The surface covered by this nanobody spanned a short loop and the neighbouring helices of a helix-turn-helix domain-containing protein from Bacillaceae. It combined exposed backbone, hydrophobic side chains and charges of both signs.

Target sequence: MNEYIMQPVDIRQWVYDNVYTTPEALSYLGVSRSRMSRMIKDGKITPIKKLGCTSLFLREDLEKKLEELIVLRAKYSPNGS

Starting nanobody: EVQLVESGGGLVQPGGSLRLSCAASGFEFPIAWMSWVRQAPGKGLEWVATIQDHIGYIDYVDSVKGRFTISRDNAKKSLYLQMNSLRAEDTAVYYCAGVNFFDIDIDYRGQGTLVTVSS

Predicted starting complex, target first:
Amino acid sequence: MNEYIMQPVDIRQWVYDNVYTTPEALSYLGVSRSRMSRMIKDGKITPIKKLGCTSLFLREDLEKKLEELIVLRAKYSPNGS
Amino acid sequence: EVQLVESGGGLVQPGGSLRLSCAASGFEFPIAWMSWVRQAPGKGLEWVATIQDHIGYIDYVDSVKGRFTISRDNAKKSLYLQMNSLRAEDTAVYYCAGVNFFDIDIDYRGQGTLVTVSS
Repeated sequence: MNEYIMQPVDIRQWVYDNVYTTPEALSYLGVSRSRMSRMIKDGKITPIKKLGCTSLFLREDLEKKLEELIVLRAKYSPNGS
Repeated sequence: EVQLVESGGGLVQPGGSLRLSCAASGFEFPIAWMSWVRQAPGKGLEWVATIQDHIGYIDYVDSVKGRFTISRDNAKKSLYLQMNSLRAEDTAVYYCAGVNFFDIDIDYRGQGTLVTVSS
């Protein structure tokens, strides 16, 4: 039998842990600013909020993107990098 | 301001060991792609090892596999390279670097620490 355990959500802590600024997203993904811009333009990643050069990203979206990048890199360059 | 400060280099005989350290500040070190790169005298930069903690990614250039180990301590914001079974061809200035891994590009690097492997 599956039961749900309801827990309080600390919204400030959740945002701190789960929302990344552009510099954090670049460092996490390991991509240049120009590559990030292309991915956004092509719809390959979508910030949750964007104003000019400022973007906020969900950690979950970045995690999925990183997994995709790793898989693609391994497919075409099995020695890594 | 991003700062990367390498230490632990020195003169060592072939077959010996050294452990390099890199103190990092000015960025979110725990989520970052980090590498060690080196430059032998008169040569270009060579990627040595790369780590990304979140996904457990670690890789090395073939010439150092089995001899070098990259690691990091996120609480101390430090990156390490344990170098064993050193050879003359490992002689180089070693740099700690934040990298744009998927663009094969160095975002930041420190001043470097010299490792000399000589009889």

All structures and binding effects described here came from computation, not measurement. Residues were numbered sequentially along each chain, without an antibody numbering scheme. Each variant was built on and compared with the baseline, the best design up to that point.

With E28→K and F102→Q in place, the binder was predicted to bind far worse, and it had no reliable pose. In the baseline, binder E28 in CDR1 sat near the like-charged target E24, while binder F102 in CDR3 nestled among target L29, G30, V31, L66, L69, I70 and R73. Putting a polar amide into that largely hydrophobic pocket was a likely cost, though the edits were not separated.

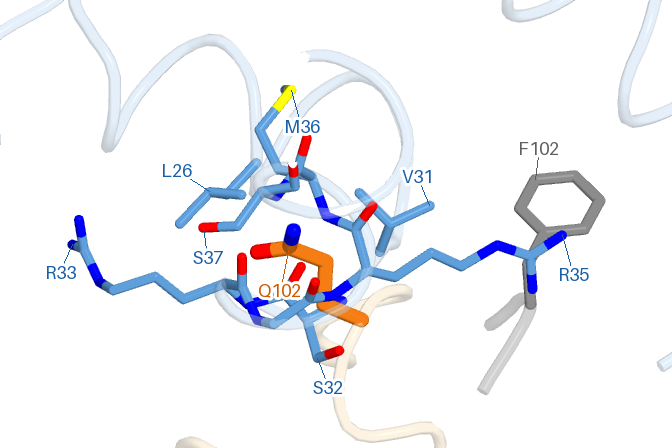
F102→Q overlaid on the baseline pose, with the old side chain gray, the new one orange, and target residues including L26, V31 and R35 blue. Here and below, any dashes link polar atoms that lie close in one sampled model; only those that persist from model to model count as bonds in the text.

E28→R with D59→N left predicted binding basically where it was, so the baseline stayed. The arginine removed the like-charge pairing with target E24 but found no lasting partner, and binder position 59 had none before or after. CDR1 also traded contacts: I31 left target Y20, E24 and Y28, while binder F29 met target E24 and S27, and the backbone of binder A32 hydrogen-bonded to that serine. Gains and losses may have cancelled.

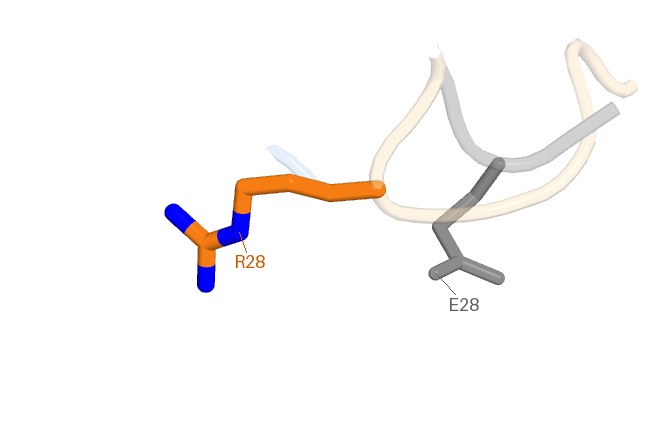
E28→R, with the old binder overlaid on the new pose and no target residue near enough to draw.

With H54→M and F102→Y, the modelled grip was far weaker, and the binder could not be placed with confidence. Binder H54 in CDR2 had rested against target Y28. Tyrosine kept the ring at binder position 102 but added a hydroxyl that the pocket may not have accommodated; either edit could have been responsible.

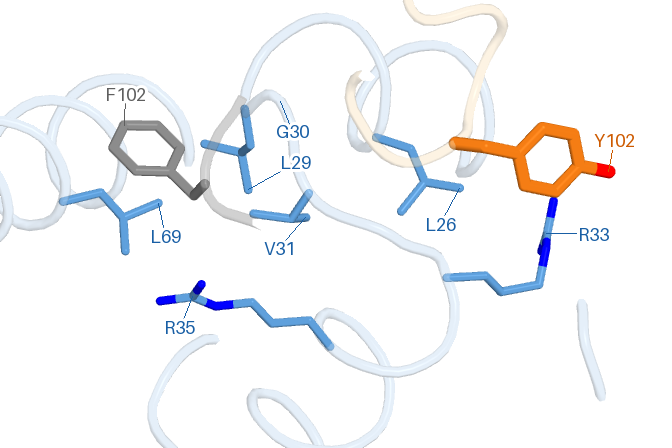
F102→Y overlaid on the baseline pose, near target L29, V31, R35 and L69.

Carrying I55→L, the binder was predicted to bind better, and this variant became the baseline. The CDR2 isoleucine had touched target L66 and I70, whereas leucine lay against target E67. Leucine is the same size but branches farther from the backbone, so shape may have mattered, although the contacts alone did not explain the gain.

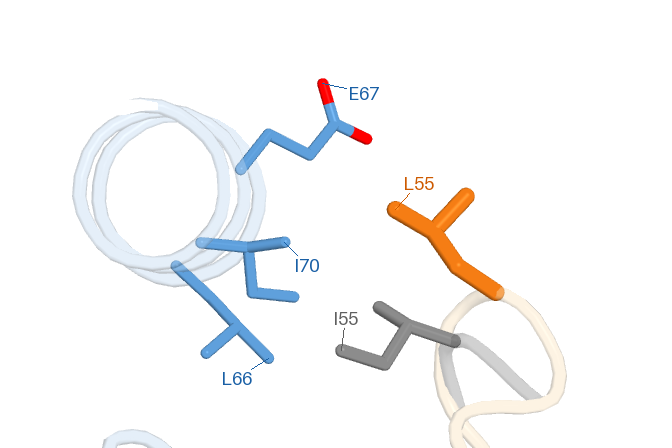
I55→L beside target L66, E67 and I70.

E28→T pushed predicted binding downward and was set aside. Threonine made no steady contact in place of the glutamate's approach to target E24. Binder I31 again lost target Y20, E24 and Y28, while binder F29 met target P23 and S27, and the backbone of binder P30 hydrogen-bonded to the serine. Here the rearranged loop apparently failed to repay what it lost.

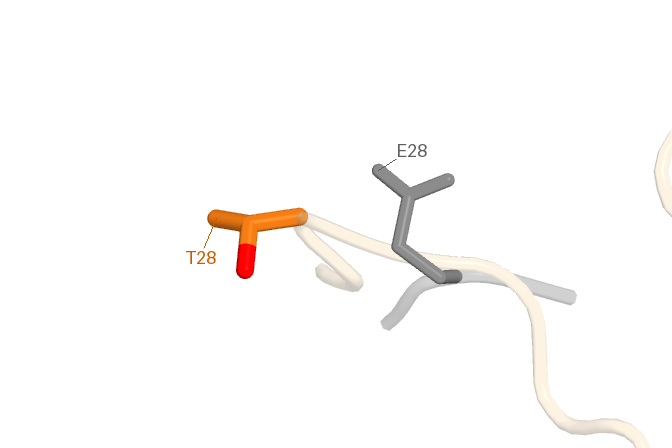
E28→T, with the old binder overlaid on the new pose and no target residue within drawing range.

With G56→S and N100→V, the binder was expected to grip far less well, and no dependable complex emerged. Binder G56 had made no steady contact, while N100 in CDR3 had leaned on target V31. Losing glycine's flexibility or adding a branched valine could each have strained a loop.

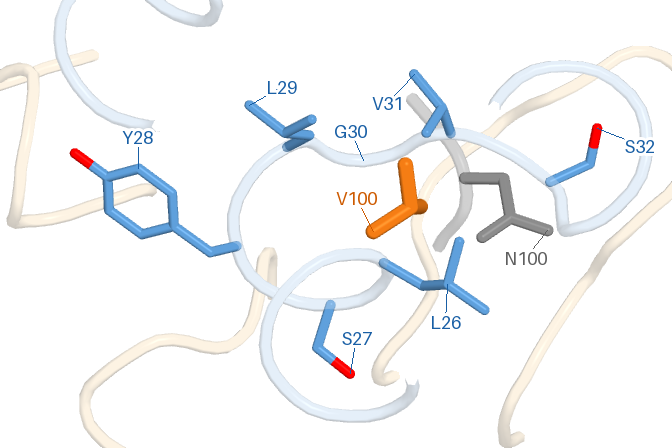
N100→V overlaid on the baseline pose, near target G30, V31 and S32.

With P30→S and I104→D in place, predicted binding improved, and both edits entered the baseline. Binder position 30 had no steady target contact either way. Binder I104 had none either, but the aspartate formed a salt bridge with target R73, which also gained a hydrogen bond to the backbone of binder F101. An acid plausibly suited this positive neighbourhood better than a hydrocarbon did, though the serine may also have contributed.

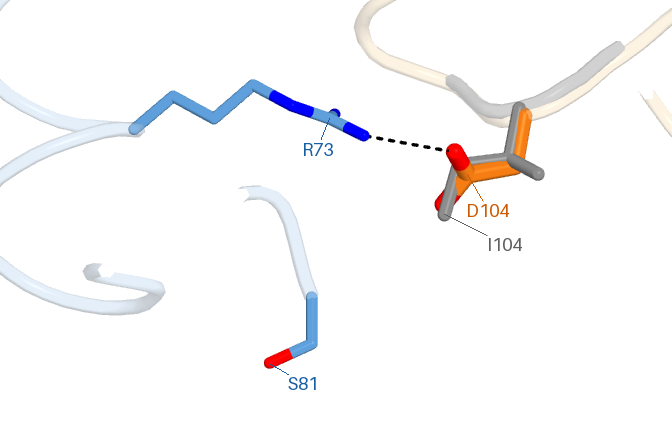
I104→D with target R73 and S81.

N100→D drove computed binding sharply downward. The asparagine had packed against target V31 and S32; in a shifted pose, the aspartate made a backbone hydrogen bond with target G30 and a salt bridge with target R73. Binder Y57 and D59 also engaged that arginine, but hydrogen bonds from binder H54 to target Y28 and from binder F101 to target R73 disappeared. The added charge may have drawn the binder into a poorer arrangement despite its new salt bridges.

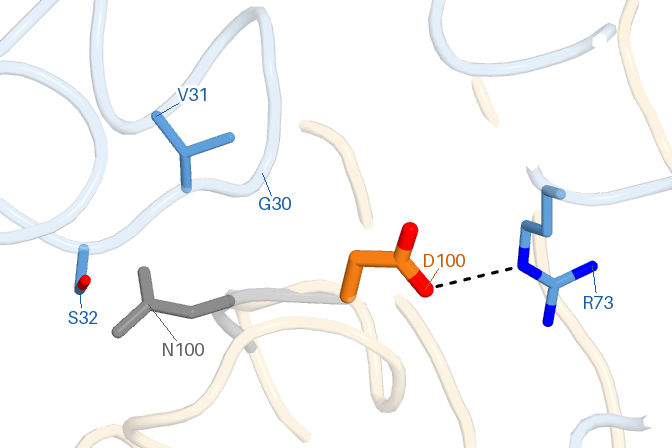
N100→D with target G30, V31, S32 and R73.

With N100→V alone, the predicted grip was far weaker, and the binding pose was uncertain. Valine was thus damaging even without G56→S. Its nonpolar side chain, branched close to the backbone, perhaps fitted poorly where asparagine had met target V31 and S32.

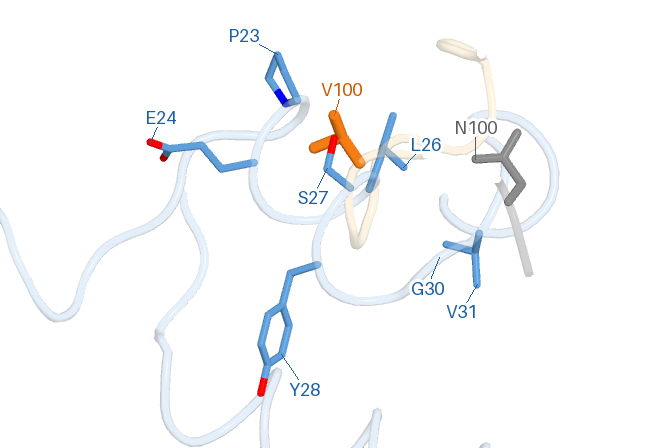
N100→V overlaid on the baseline pose, near target L26, S27, G30 and V31.

The variant bearing H54→Y and F102→E was predicted to bind far worse and yielded no trustworthy pose. In this baseline, binder H54 hydrogen-bonded to target Y28 and packed against it, along with target E63 and L66. A larger ring could have disturbed that fit, and burying a charge in place of binder F102 was probably costly, but their shares remained unknown.

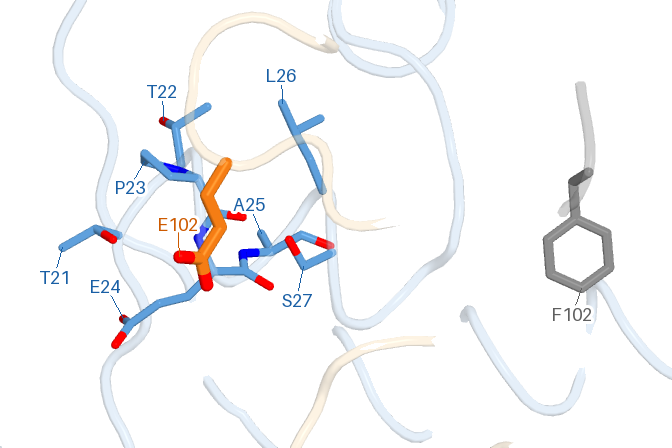
F102→E overlaid on the baseline pose, with target T21 through S27.

F101→M lowered predicted binding. Methionine kept this CDR3 position's backbone hydrogen bonds to target G30 and R73, as well as its packing against the arginine. Elsewhere, binder N100 gained contact with target G30, and binder E28 no longer sat close to target E24. None of this clearly explained the loss, though a flat ring may lie against arginine better than a flexible chain does.

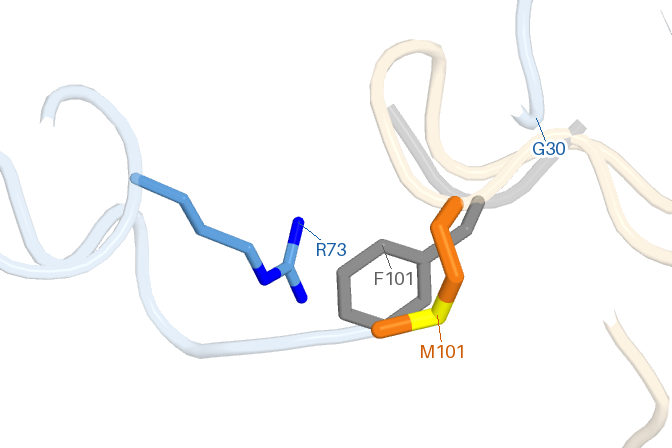
F101→M with target G30 and R73.

With E28→T and N100→H, the modelled grip was far stronger, and the pair joined the baseline. Binder T28 hydrogen-bonded to and packed against target E24, replacing a like-charge pairing. Binder H100 retained the contacts with target V31 and S32, perhaps fitting them better with a ring that was still polar. Since E28→T had fared worse on an earlier baseline and histidine was never tried alone, neither earned sole credit. The threonine's value seemed to depend on its surroundings.

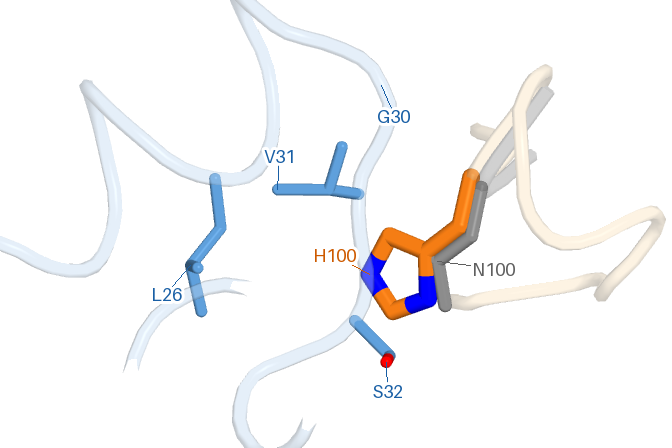
N100→H with target L26, G30, V31 and S32.

With D104→E in place, the binder was predicted to bind about the same, and aspartate was retained. The longer acid lost the salt bridge to target R73, and binder F101 lost its backbone hydrogen bond to that residue. This suggested that neither contact was essential here, a reason for caution in crediting them with the earlier gain.

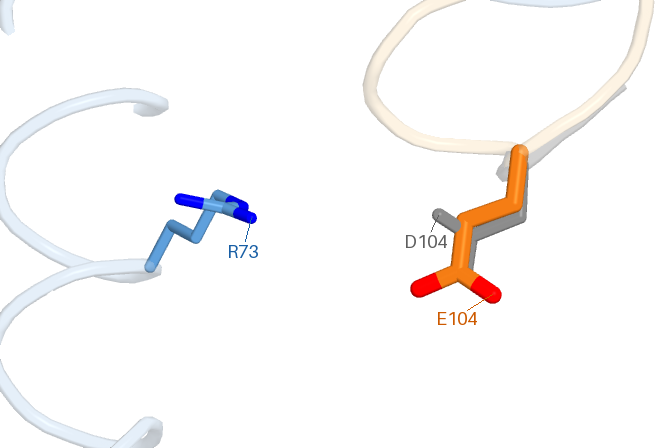
D104→E with target R73.

F102→N sent computed binding steeply downward. Asparagine kept the backbone hydrogen bonds to target G30 and R35 and added a bond to the backbone of target L29, but all the ring's packing vanished. Binder W33 also lost its hold on target L29 while gaining target I70. This single edit gave the clearest sign that hydrogen bonds could not substitute for filling the pocket.

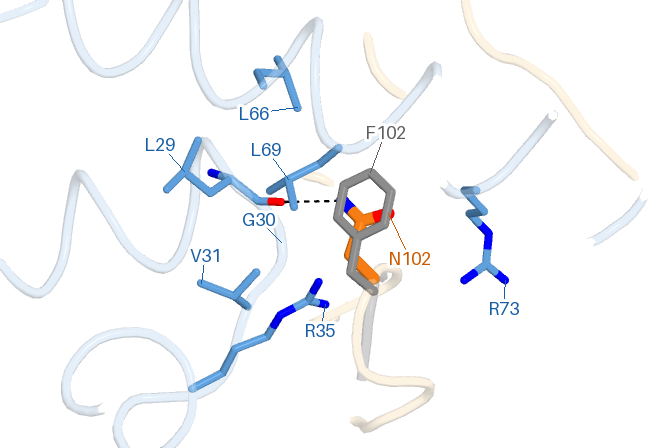
F102→N among target L29, G30, V31, R35, L66, L69 and R73.

With F102→D and D103→Y, the expected grip was far poorer, and no pose could be assigned reliably. Binder D103 had hydrogen-bonded to target S32 and formed a salt bridge with target R35. The pair removed both that charge and the neighbouring pocket-filling ring, so either loss could have mattered.

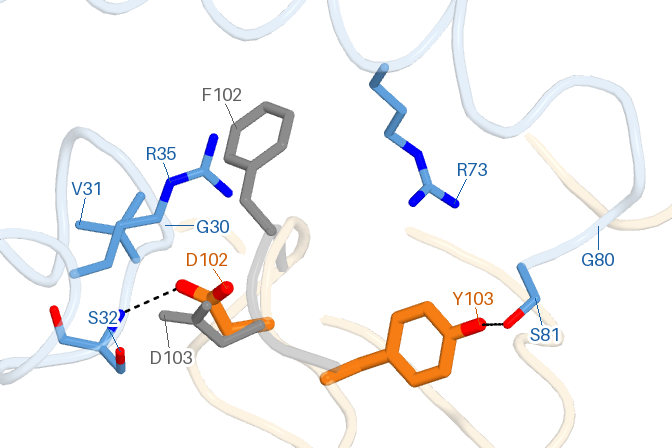
F102→D and D103→Y overlaid on the baseline pose, near target V31, S32, R35 and R73.

Carrying I31→V, the binder was predicted to bind worse, so isoleucine stayed. Valine still touched target Y20, E24 and Y28, but being one carbon smaller, it may have filled the space beside the tyrosines less snugly.

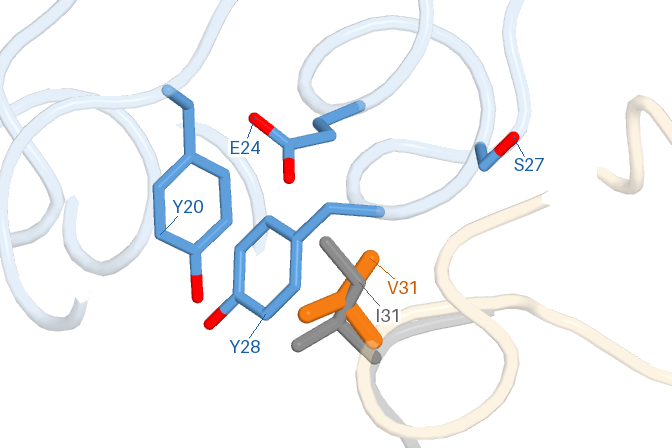
I31→V with target Y20, E24, S27 and Y28.

The best design overall carried E28→T, P30→S, I55→L, N100→H and I104→D. It was predicted to bind far better than the start, with a confidently modelled interface.

Final nanobody: EVQLVESGGGLVQPGGSLRLSCAASGFTFSIAWMSWVRQAPGKGLEWVATIQDHLGYIDYVDSVKGRFTISRDNAKKSLYLQMNSLRAEDTAVYYCAGVHFFDDDIDYRGQGTLVTVSS

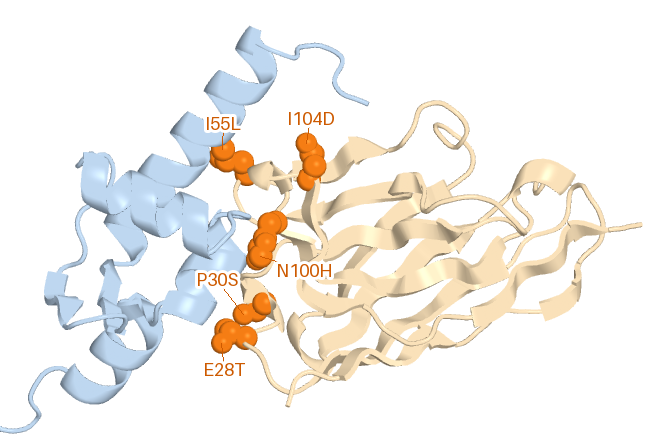
The whole final complex, with the target pale blue, the binder pale orange and side chains differing from the start as orange spheres.

Against this target, the predictions favored a CDR3 anchored by phenylalanine at 102, filling the pocket between the target's loop and helix while its backbone paired with target G30. Around it, they favored an aromatic ring at binder 101 against target R73 and histidine at binder 100, together with threonine at binder 28 facing target E24. In the other binder loops, isoleucine was preferred at 31 and leucine at 55. Either acid served at binder 104, alongside serine at 30.

Binder W33 and Q52 bonded to the target's backbone, binder H54 to target Y28 and E67, and binder D103 to target S32 and R35, though none was edited alone. The predictions argued against polar or charged replacements at binder 102, valine or aspartate at 100, methionine at 101, and shortening the side chain at 31.